Side-chain substitutions in a minibinder against a HEAT repeat protein

The target is a HEAT repeat domain-containing protein from Pseudomonadota, or possibly one domain of it. Its site is mostly helical and mixes acidic, basic and nonpolar side chains.

Target sequence: MLTLLNMIGKSFEELAALFFCEVSDDDDYYDVLACNLAQAHRKQLLPMLDCLSPKRLRAAICGLGLAGVVESEAVILGYLLHTEPLVVAAAIDALRRIGYVDWSGVEPCLHHSSPYVRGAALRFAKAGLRGGALAILREALNDQDAVVRQNALDEMEGLTTASDLEWIMPFLRDESAEVRAAAASLIEAIKR

Starting 64-residue binder: MKKKLIRIVEKVKVKGDVEKAKEKWFKIFDELLKDEEDKKRWKIEADKNYLNVWQIILVLTVDV

Computed backbone of the complex, before any changes:
């Protein structure tokens, strides 16, 4: 039996009590609670976001994205300026999941100091621009951080063809094992 | 009168091949969901989280 079914019909107070309890080290536990809060109790959740610790704010934003809470768009956009990079990264992913498509709103995040924020911006670019993201993804292969190079290769799936192999293949020799694996996976997908 | 749809989300971190993990978790959840109506209303997604970790996300829509 899935533990998540036990949250059906719970009040805001009951779910909030669980959400603030320090019972798990697993960030997925809090993300799922936040999704249930966002799904059933968004009117109570939304006004409290500015009072949350960065850790719980990140989870709440994730939950709003997973639950598809489109009316949280403007609030989540404001969190792109948050000082905690992991909040910013979660905000970008949540905007993508609720169907926000305005690249100009997220584009500055390509230059964020955090590689996790830059990586989230690439995932956003692919979802919103589709084939138009390829130039952005290719430029991201020059990033100093392997997280960003890995995301760039992952997001190229379905956008690249055999004619692109010449400039993809050098990443089979990237210093990062994760980047090498992403390149191998992409090349395999192209050749199929 | 309102049809309440509850989106059940389960998230599991992935090690290794994402497509193989999707197949593995599909089988696991298919066996755990005994109700045939639940089997028709669930889907499995793969997405990266805020720390660049691949995760399997189970989405189940239930009428209440």
């Amino acid at each position: 039996m899935l533990t998540l079914l036990n949250m059906i019909g719970k009040s805001f107070e009951e779910l909030a009590a669980l959400f603030f309890c320090e019972v798990s080290d697993d960030d997925d536990y809090y993300d799922v609670l936040a999704c249930n809060l966002a799904q059933a109790h968004r009117k109570q959740l939304l006004p409290m976001l500015d009072c949350l610790s960065p850790k719980r704010l990140r989870a709440a934003i994730c939950g709003l994205g997973l639950a598809g809470v489109v009316e949280s768009e403007a609030v989540i956009l404001g969190y792109l300026l948050h000082t905690e990079p992991l909040v910013v990264a979660a905000a970008i992913d949540a905007l993508r999941r609720i169907g926000y498509v305005d690249w100009s709103g997220v584009e500055p995040c390509l230059h964020h100091s955090s590689p996790y924020v830059r990586g989230a911006a690439l995932r956003f670019a692919k979802a919103g621009l589709r084939g138009g993201a390829l130039a952005i993804l290719r430029e991201a292969l020059n990033d100093q951080d392997a997280v960003v190079r890995q995301n760039a290769l992952d997001e190229m799936e379905g956008l690249t063809t055999a004619s692109d192999l010449e400039w993809i293949m050098p990443f089979l020799r990237d210093e990062s094992a994760e980047v090498r694996a992403a390149a191998a996976s992409l090349i395999e997908a192209i050749k199929r | 009168m309102k049809k309440k749809l509850i989106r059940i989300v389960e998230k599991v971190k992935v090690k290794g091949d994402v497509e193989k993990a999707k197949e593995k978790w599909f089988k696991i959840f298919d066996e755990l969901l005994k109700d045939e109506e639940d089997k028709k209303r669930w889907k499995i997604e793969a997405d990266k989280n805020y720390l660049n970790v691949w995760q399997i996300i189970l989405v189940l829509t239930v009428d209440v």

Every structure and binding verdict here is a computed prediction, not a measurement. Each candidate is made from, and compared with, the best design so far, called the parent. All substitutions are in the binder.

Candidate 1. Q: If Gly16 to Ala is made, is the predicted binding stronger or weaker? A: Far weaker. Gly16, in the first helix, has no steady target contact, yet the variant cannot be placed reliably. Contacts do not explain this, and the parent stays.

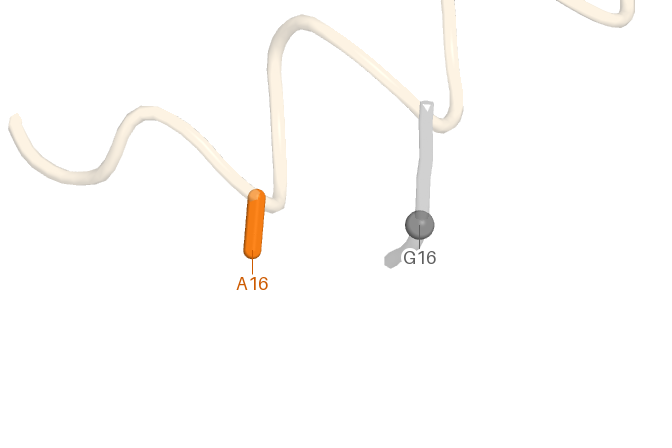
Gly16 to Ala on the parent's pose, old residue gray and new orange, with no target residue (blue in other close-ups) near enough to draw. Throughout, dashed lines are the polar contacts of just the one model drawn; only those that persist from model to model count as bonds in the text.

Candidate 2. Q: Is predicted binding preserved with Lys48 to His? A: Yes, essentially preserved. On the second strand, lysine forms a salt bridge with target Asp154 and a hydrogen bond with Asn151. Histidine loses both but hydrogen-bonds to Asp154 and still lies against it and target Arg123, which may compensate. Lysine stays.

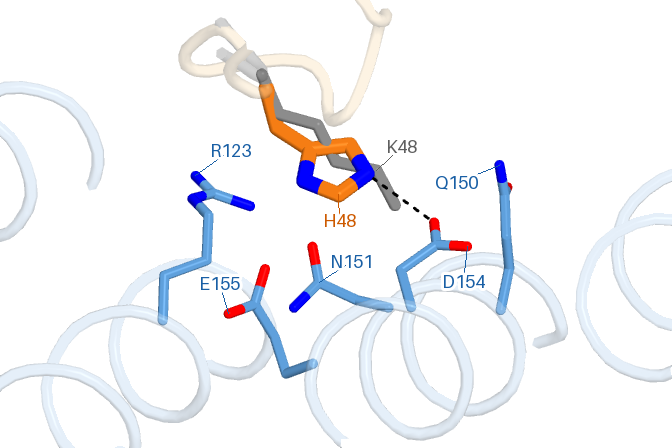
Lys48 to His, with target Arg123, Asn151 and Asp154.

Candidate 3. Q: Is the Leu32 to Tyr variant a stronger binder in the model? A: Yes, stronger. Leucine at this first-helix position makes no lasting target contact, whereas tyrosine reaches target Leu4, plausibly covering nonpolar surface with its ring. Binder Val9 also meets target Leu66. This becomes the parent.

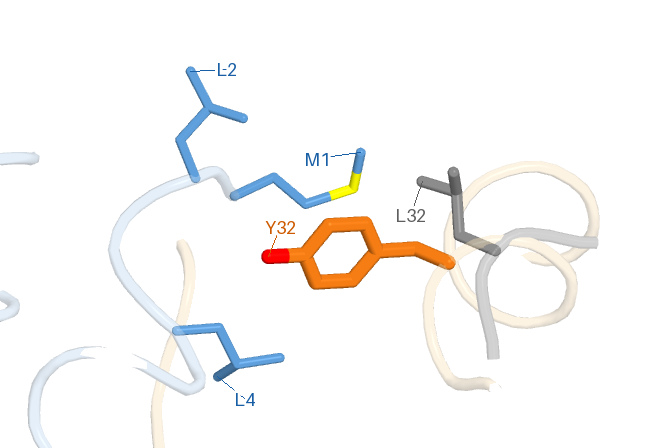
Leu32 to Tyr, with target Met1, Leu2 and Leu4.

Candidate 4. Q: Would Val12 to Leu make predicted binding worse or better? A: Far worse. Val12, on the first strand, only grazes target Asp28, and the variant has no dependable bound arrangement. Leucine may fit less well, being larger and less inclined to form strands. Valine stays.

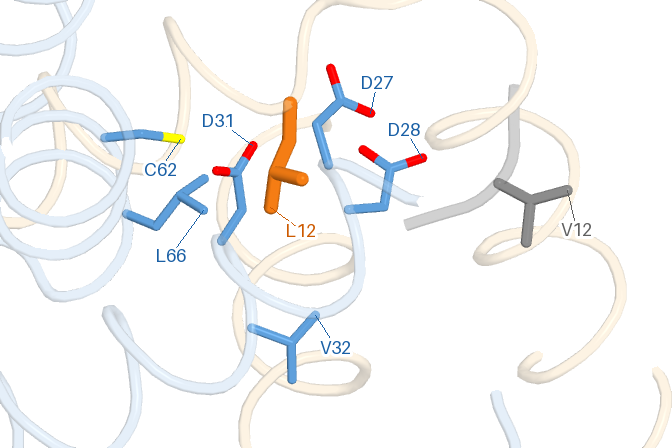
Val12 to Leu on the parent's pose, with target Asp28, Asp31 and Val32.

Candidate 5. Q: With Trp54 to Tyr, would you expect a stronger or weaker binder? A: Stronger, by prediction. On the third strand, tryptophan rests against target Asp154, while tyrosine hydrogen-bonds to it, a natural pairing of hydroxyl and carboxylate. The binder also shifts: its Lys4, Leu5 and Ile6 gain contacts with target Gln39, Leu5 and Cys35, respectively, as its Ile8 and Val9 lose packing. The gain may reflect either effect. Tyr54 is carried forward.

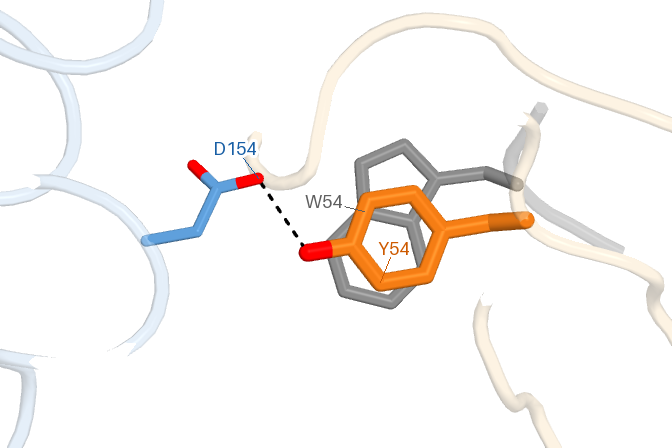
Trp54 to Tyr, with target Asp154.

Candidate 6. Q: Is modelled binding preserved with Gly16 to Thr and Leu58 to Ile? A: No, it is greatly reduced. Gly16 now brushes target Ser185, and third-strand Leu58 brushes target Met1. These marginal contacts do not explain why the variant finds no convincing placement, and neither substitution is isolated. Both are dropped.

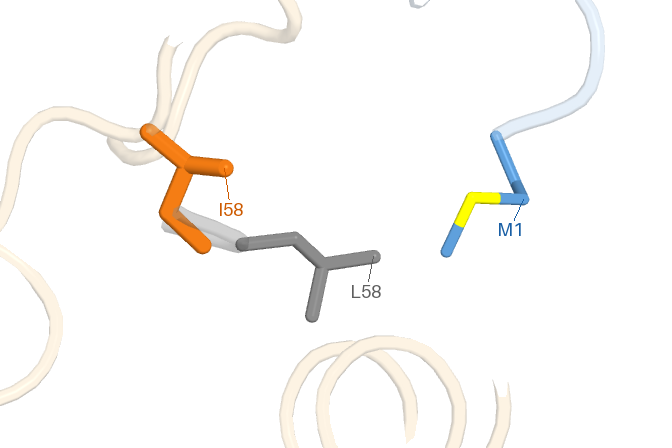
Leu58 to Ile on the parent's pose, with target Met1.

Candidate 7. Q: Do Lys15 to Leu and Leu51 to Phe give a stronger predicted binder? A: No, it is about the same. In the first helix, Leu15 still touches target Asp154 but loses lysine's hydrogen bond to that backbone and its salt bridge with Glu157. In a loop, Phe51 keeps target Leu86 and adds Tyr116. Extra packing may offset the lost polar contacts. The parent stays.

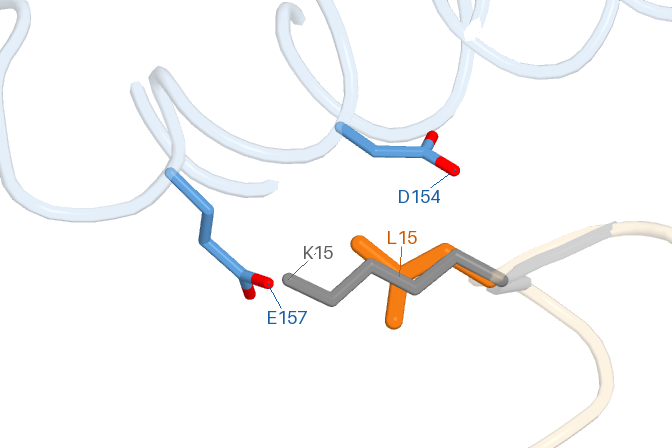
Lys15 to Leu, with target Asp154 and Glu157.

Candidate 8. Q: Would Lys3 to Leu make computed binding worse or better? A: Neither. This first-strand residue goes from lying against target Gln39 to skimming it. Elsewhere, binder Trp42 meets target Met1 and the Tyr50 backbone bonds to target Asp93, while binder Gln55 loses its hydrogen bond to target Asp31. The changes appear to balance, and leucine is not kept.

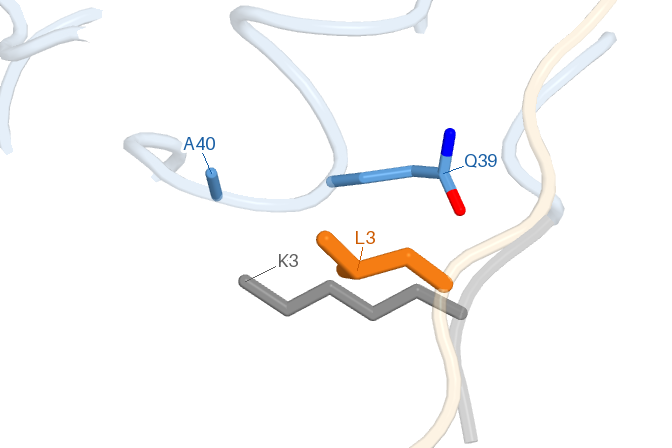
Lys3 to Leu, with target Gln39 and Ala40.

Candidate 9. Q: If Arg7 to Leu and Tyr32 to Leu are made, is predicted binding stronger or weaker? A: Weaker. On the first strand, Leu7 retains contact with target Leu4 and adds Met1, but Leu32 gives up tyrosine's contact with Met1. Undoing the earlier gain at position 32 is the likely cause, though the pair cannot prove it. Neither is kept.

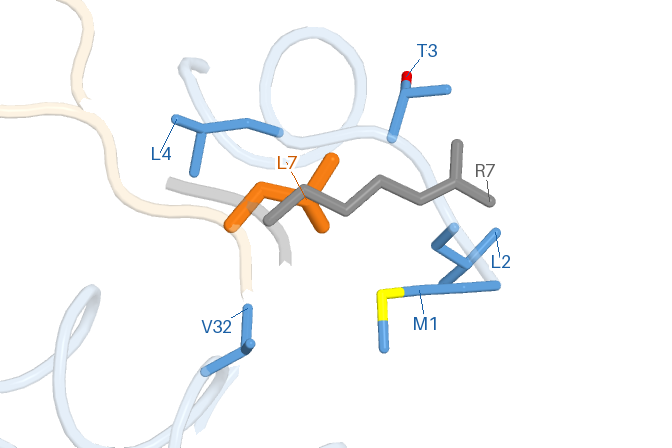
Arg7 to Leu, with target Met1, Leu4 and Val32.

Candidate 10. Q: Is predicted binding preserved with Lys4 to His and Arg7 to Leu? A: Yes, essentially preserved. First-strand position 4 bonds to target Gln39 through its backbone, which histidine also does. Leu7 leaves target Leu4 and only skims Met1 and Val32, while binder Leu60 picks up Leu4. This tolerance points further toward Tyr32's removal as the previous candidate's problem. The parent stays.

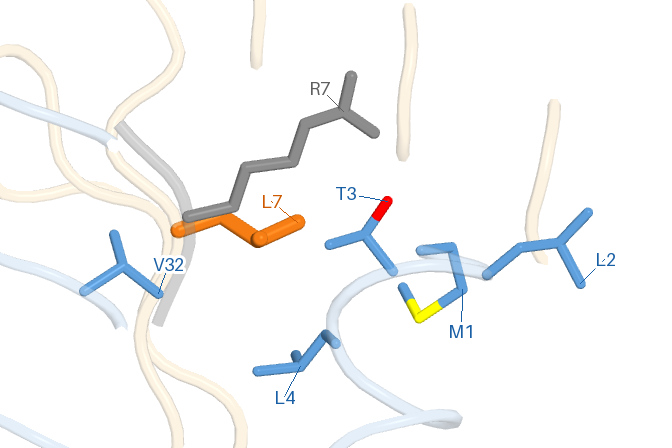
Arg7 to Leu, with target Met1, Leu4 and Val32.

Candidate 11. Q: Do Asn49 to Asp and Leu58 to Lys strengthen modelled binding? A: No, it is far weaker, with no trustworthy placement. In the parent, second-strand Asn49 bonds through its backbone to target Arg123, and Leu58 grazes target Met1. A new negative charge near target Asp93, or a charge replacing nonpolar leucine, could be responsible. Both are dropped.

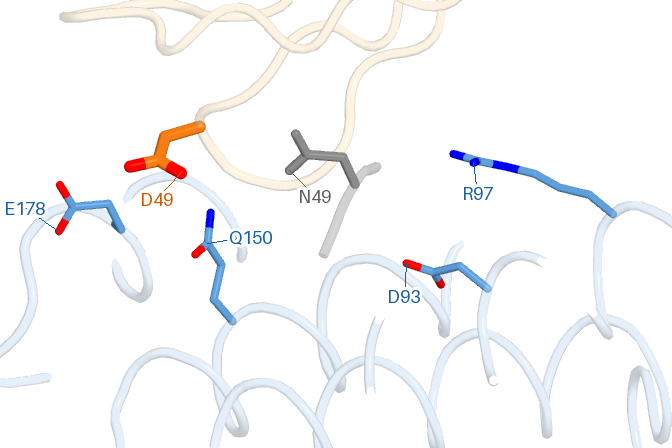
Asn49 to Asp on the parent's pose, with target Asp93, Arg97 and Gln150.

Candidate 12. Q: Would Tyr32 to His with Lys48 to His make predicted binding worse or better? A: Far worse, leaving the bound arrangement uncertain. Tyr32 covers target Met1, while Lys48 engages target Arg97, Arg123, Asn151 and Asp154. His48 is tolerated in the starting design, so suspicion falls on the smaller, more polar His32, though the pose has since shifted. The parent stays.

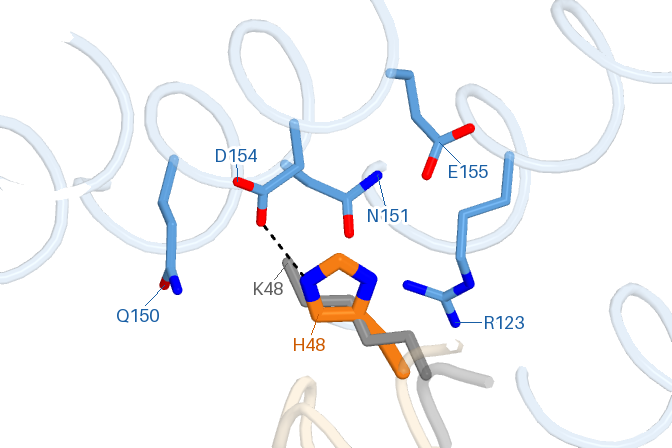
Lys48 to His, with target Arg123, Asn151 and Asp154.

Candidate 13. Q: With Leu51 to Ile, would you expect a stronger or weaker binder? A: Far weaker, by prediction. Leucine in this loop sits against target Leu86, and the variant cannot be positioned with confidence. Since bulkier phenylalanine is tolerated in candidate 7, branching next to the backbone seems a likelier problem than size. Leucine stays.

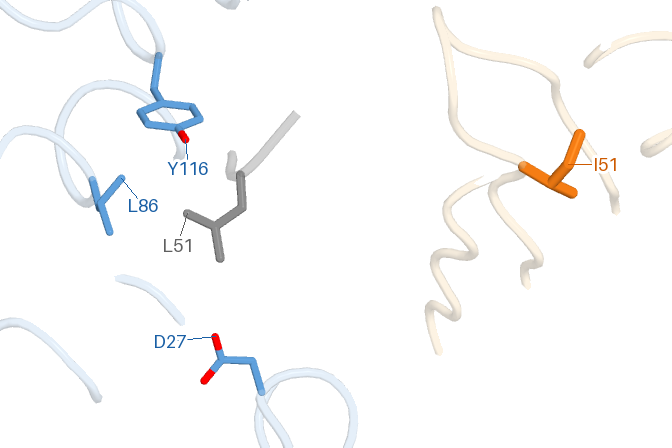
Leu51 to Ile on the parent's pose, with target Asp27, Leu86 and Tyr116.

Candidate 14. Q: Is computed binding preserved with Lys3 to Tyr and Leu33 to Phe? A: Preserved and improved. Tyr3 lies against target Ala40, where lysine meets Gln39. Loop position 33, previously without steady contact, now reaches target Met1. Both rings plausibly cover nonpolar surface, but neither earns sole credit. Binder Tyr50 also gains contacts with target Cys62 and Asp93. Both substitutions enter the parent.

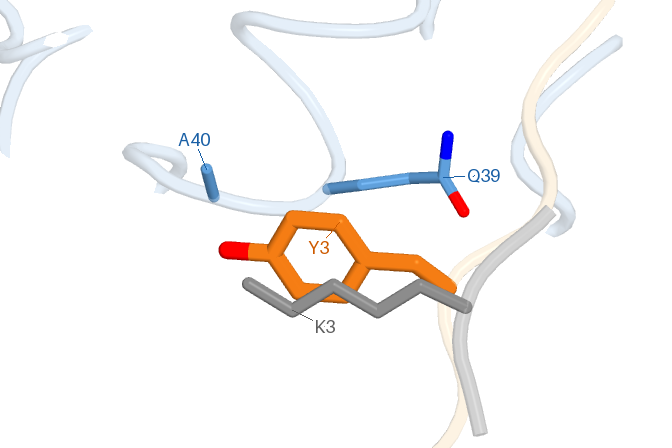
Lys3 to Tyr, with target Gln39 and Ala40.

Candidate 15. Q: Is the Gln55 to Arg variant a stronger predicted binder? A: No, it is weaker. On the third strand, glutamine hydrogen-bonds to target Asp28. Arginine forms salt bridges with Asp28 and Asp31 but approaches the target's positive Arg97, and binder Asp47 loses its salt bridge with target Arg96. Repulsion and lost contacts may outweigh the new pairings. Glutamine stays.

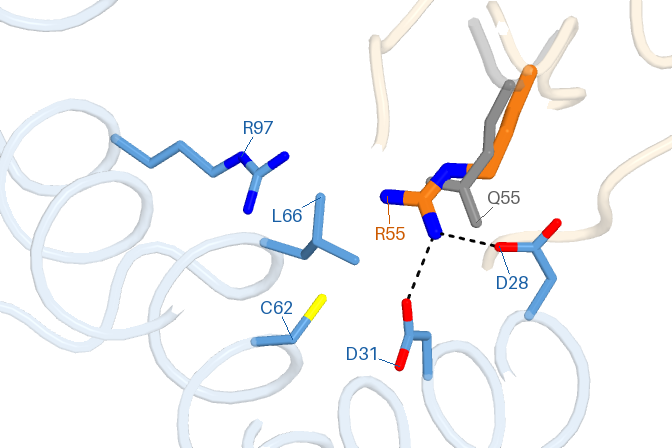
Gln55 to Arg, with target Asp28, Asp31 and Arg97.

Candidate 16. Q: Would Gly16 to Thr make modelled binding worse or better? A: Neither. Threonine settles against target Ser185, which glycine only brushes, but is not carried forward. Glycine is thus not essential here, and alanine's earlier result may depend on the starting design. Candidate 6's loss now looks more attributable to Ile58 or the combination, although its parent differs.

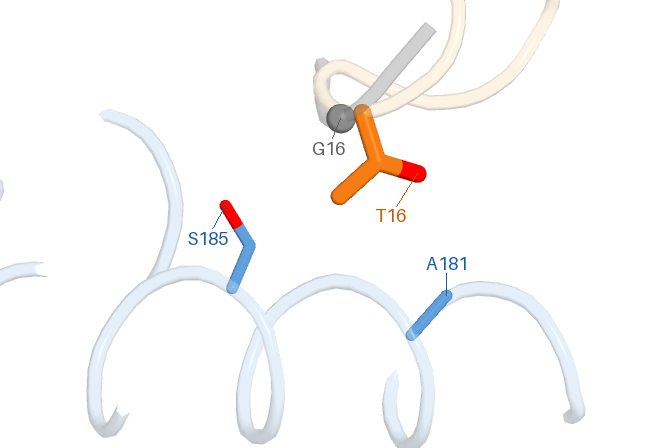
Gly16 to Thr, with target Ala181 and Ser185.

The best design is candidate 14, carrying Lys3 to Tyr, Leu32 to Tyr, Leu33 to Phe and Trp54 to Tyr. It is predicted to bind far better than the start, with a confidently modelled interface.

Its sequence: MKYKLIRIVEKVKVKGDVEKAKEKWFKIFDEYFKDEEDKKRWKIEADKNYLNVYQIILVLTVDV

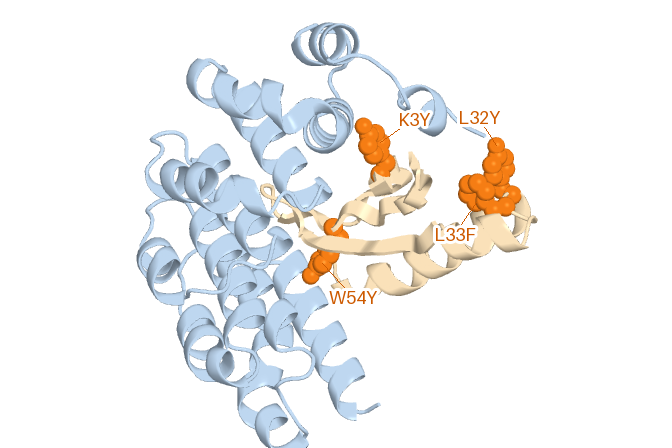
The final complex, target pale blue and binder pale orange, with substituted side chains as orange spheres.

The predictions favor aromatic binder residues at positions 32 and 33 against target Met1 and at position 3 against Ala40, although 3 and 33 improve only as a tested pair. Nonpolar binder Leu5 and Ile6 cover the target surface around Leu4, Cys35 and Leu66, while loop residues Tyr50 and Leu51 meet target Leu86.

On the polar surface, they favor a hydrogen-bonding tyrosine at 54 for target Asp154 and neutral glutamine at 55 for Asp28. Binder lysines 11, 15 and 48 pair with target acids, Asp47 pairs with target Arg96 and Arg97, and Asn52 bonds to target Gln150 and Asn151.

They disfavor arginine at 55, isoleucine at 51 and, in the early designs, leucine at 12 and alanine at 16. Paired substitutions that replace Tyr32, Asn49 or Leu58 also fare poorly. Even a conservative swap can be costly in these models, and a new charge needs to suit all its neighbors.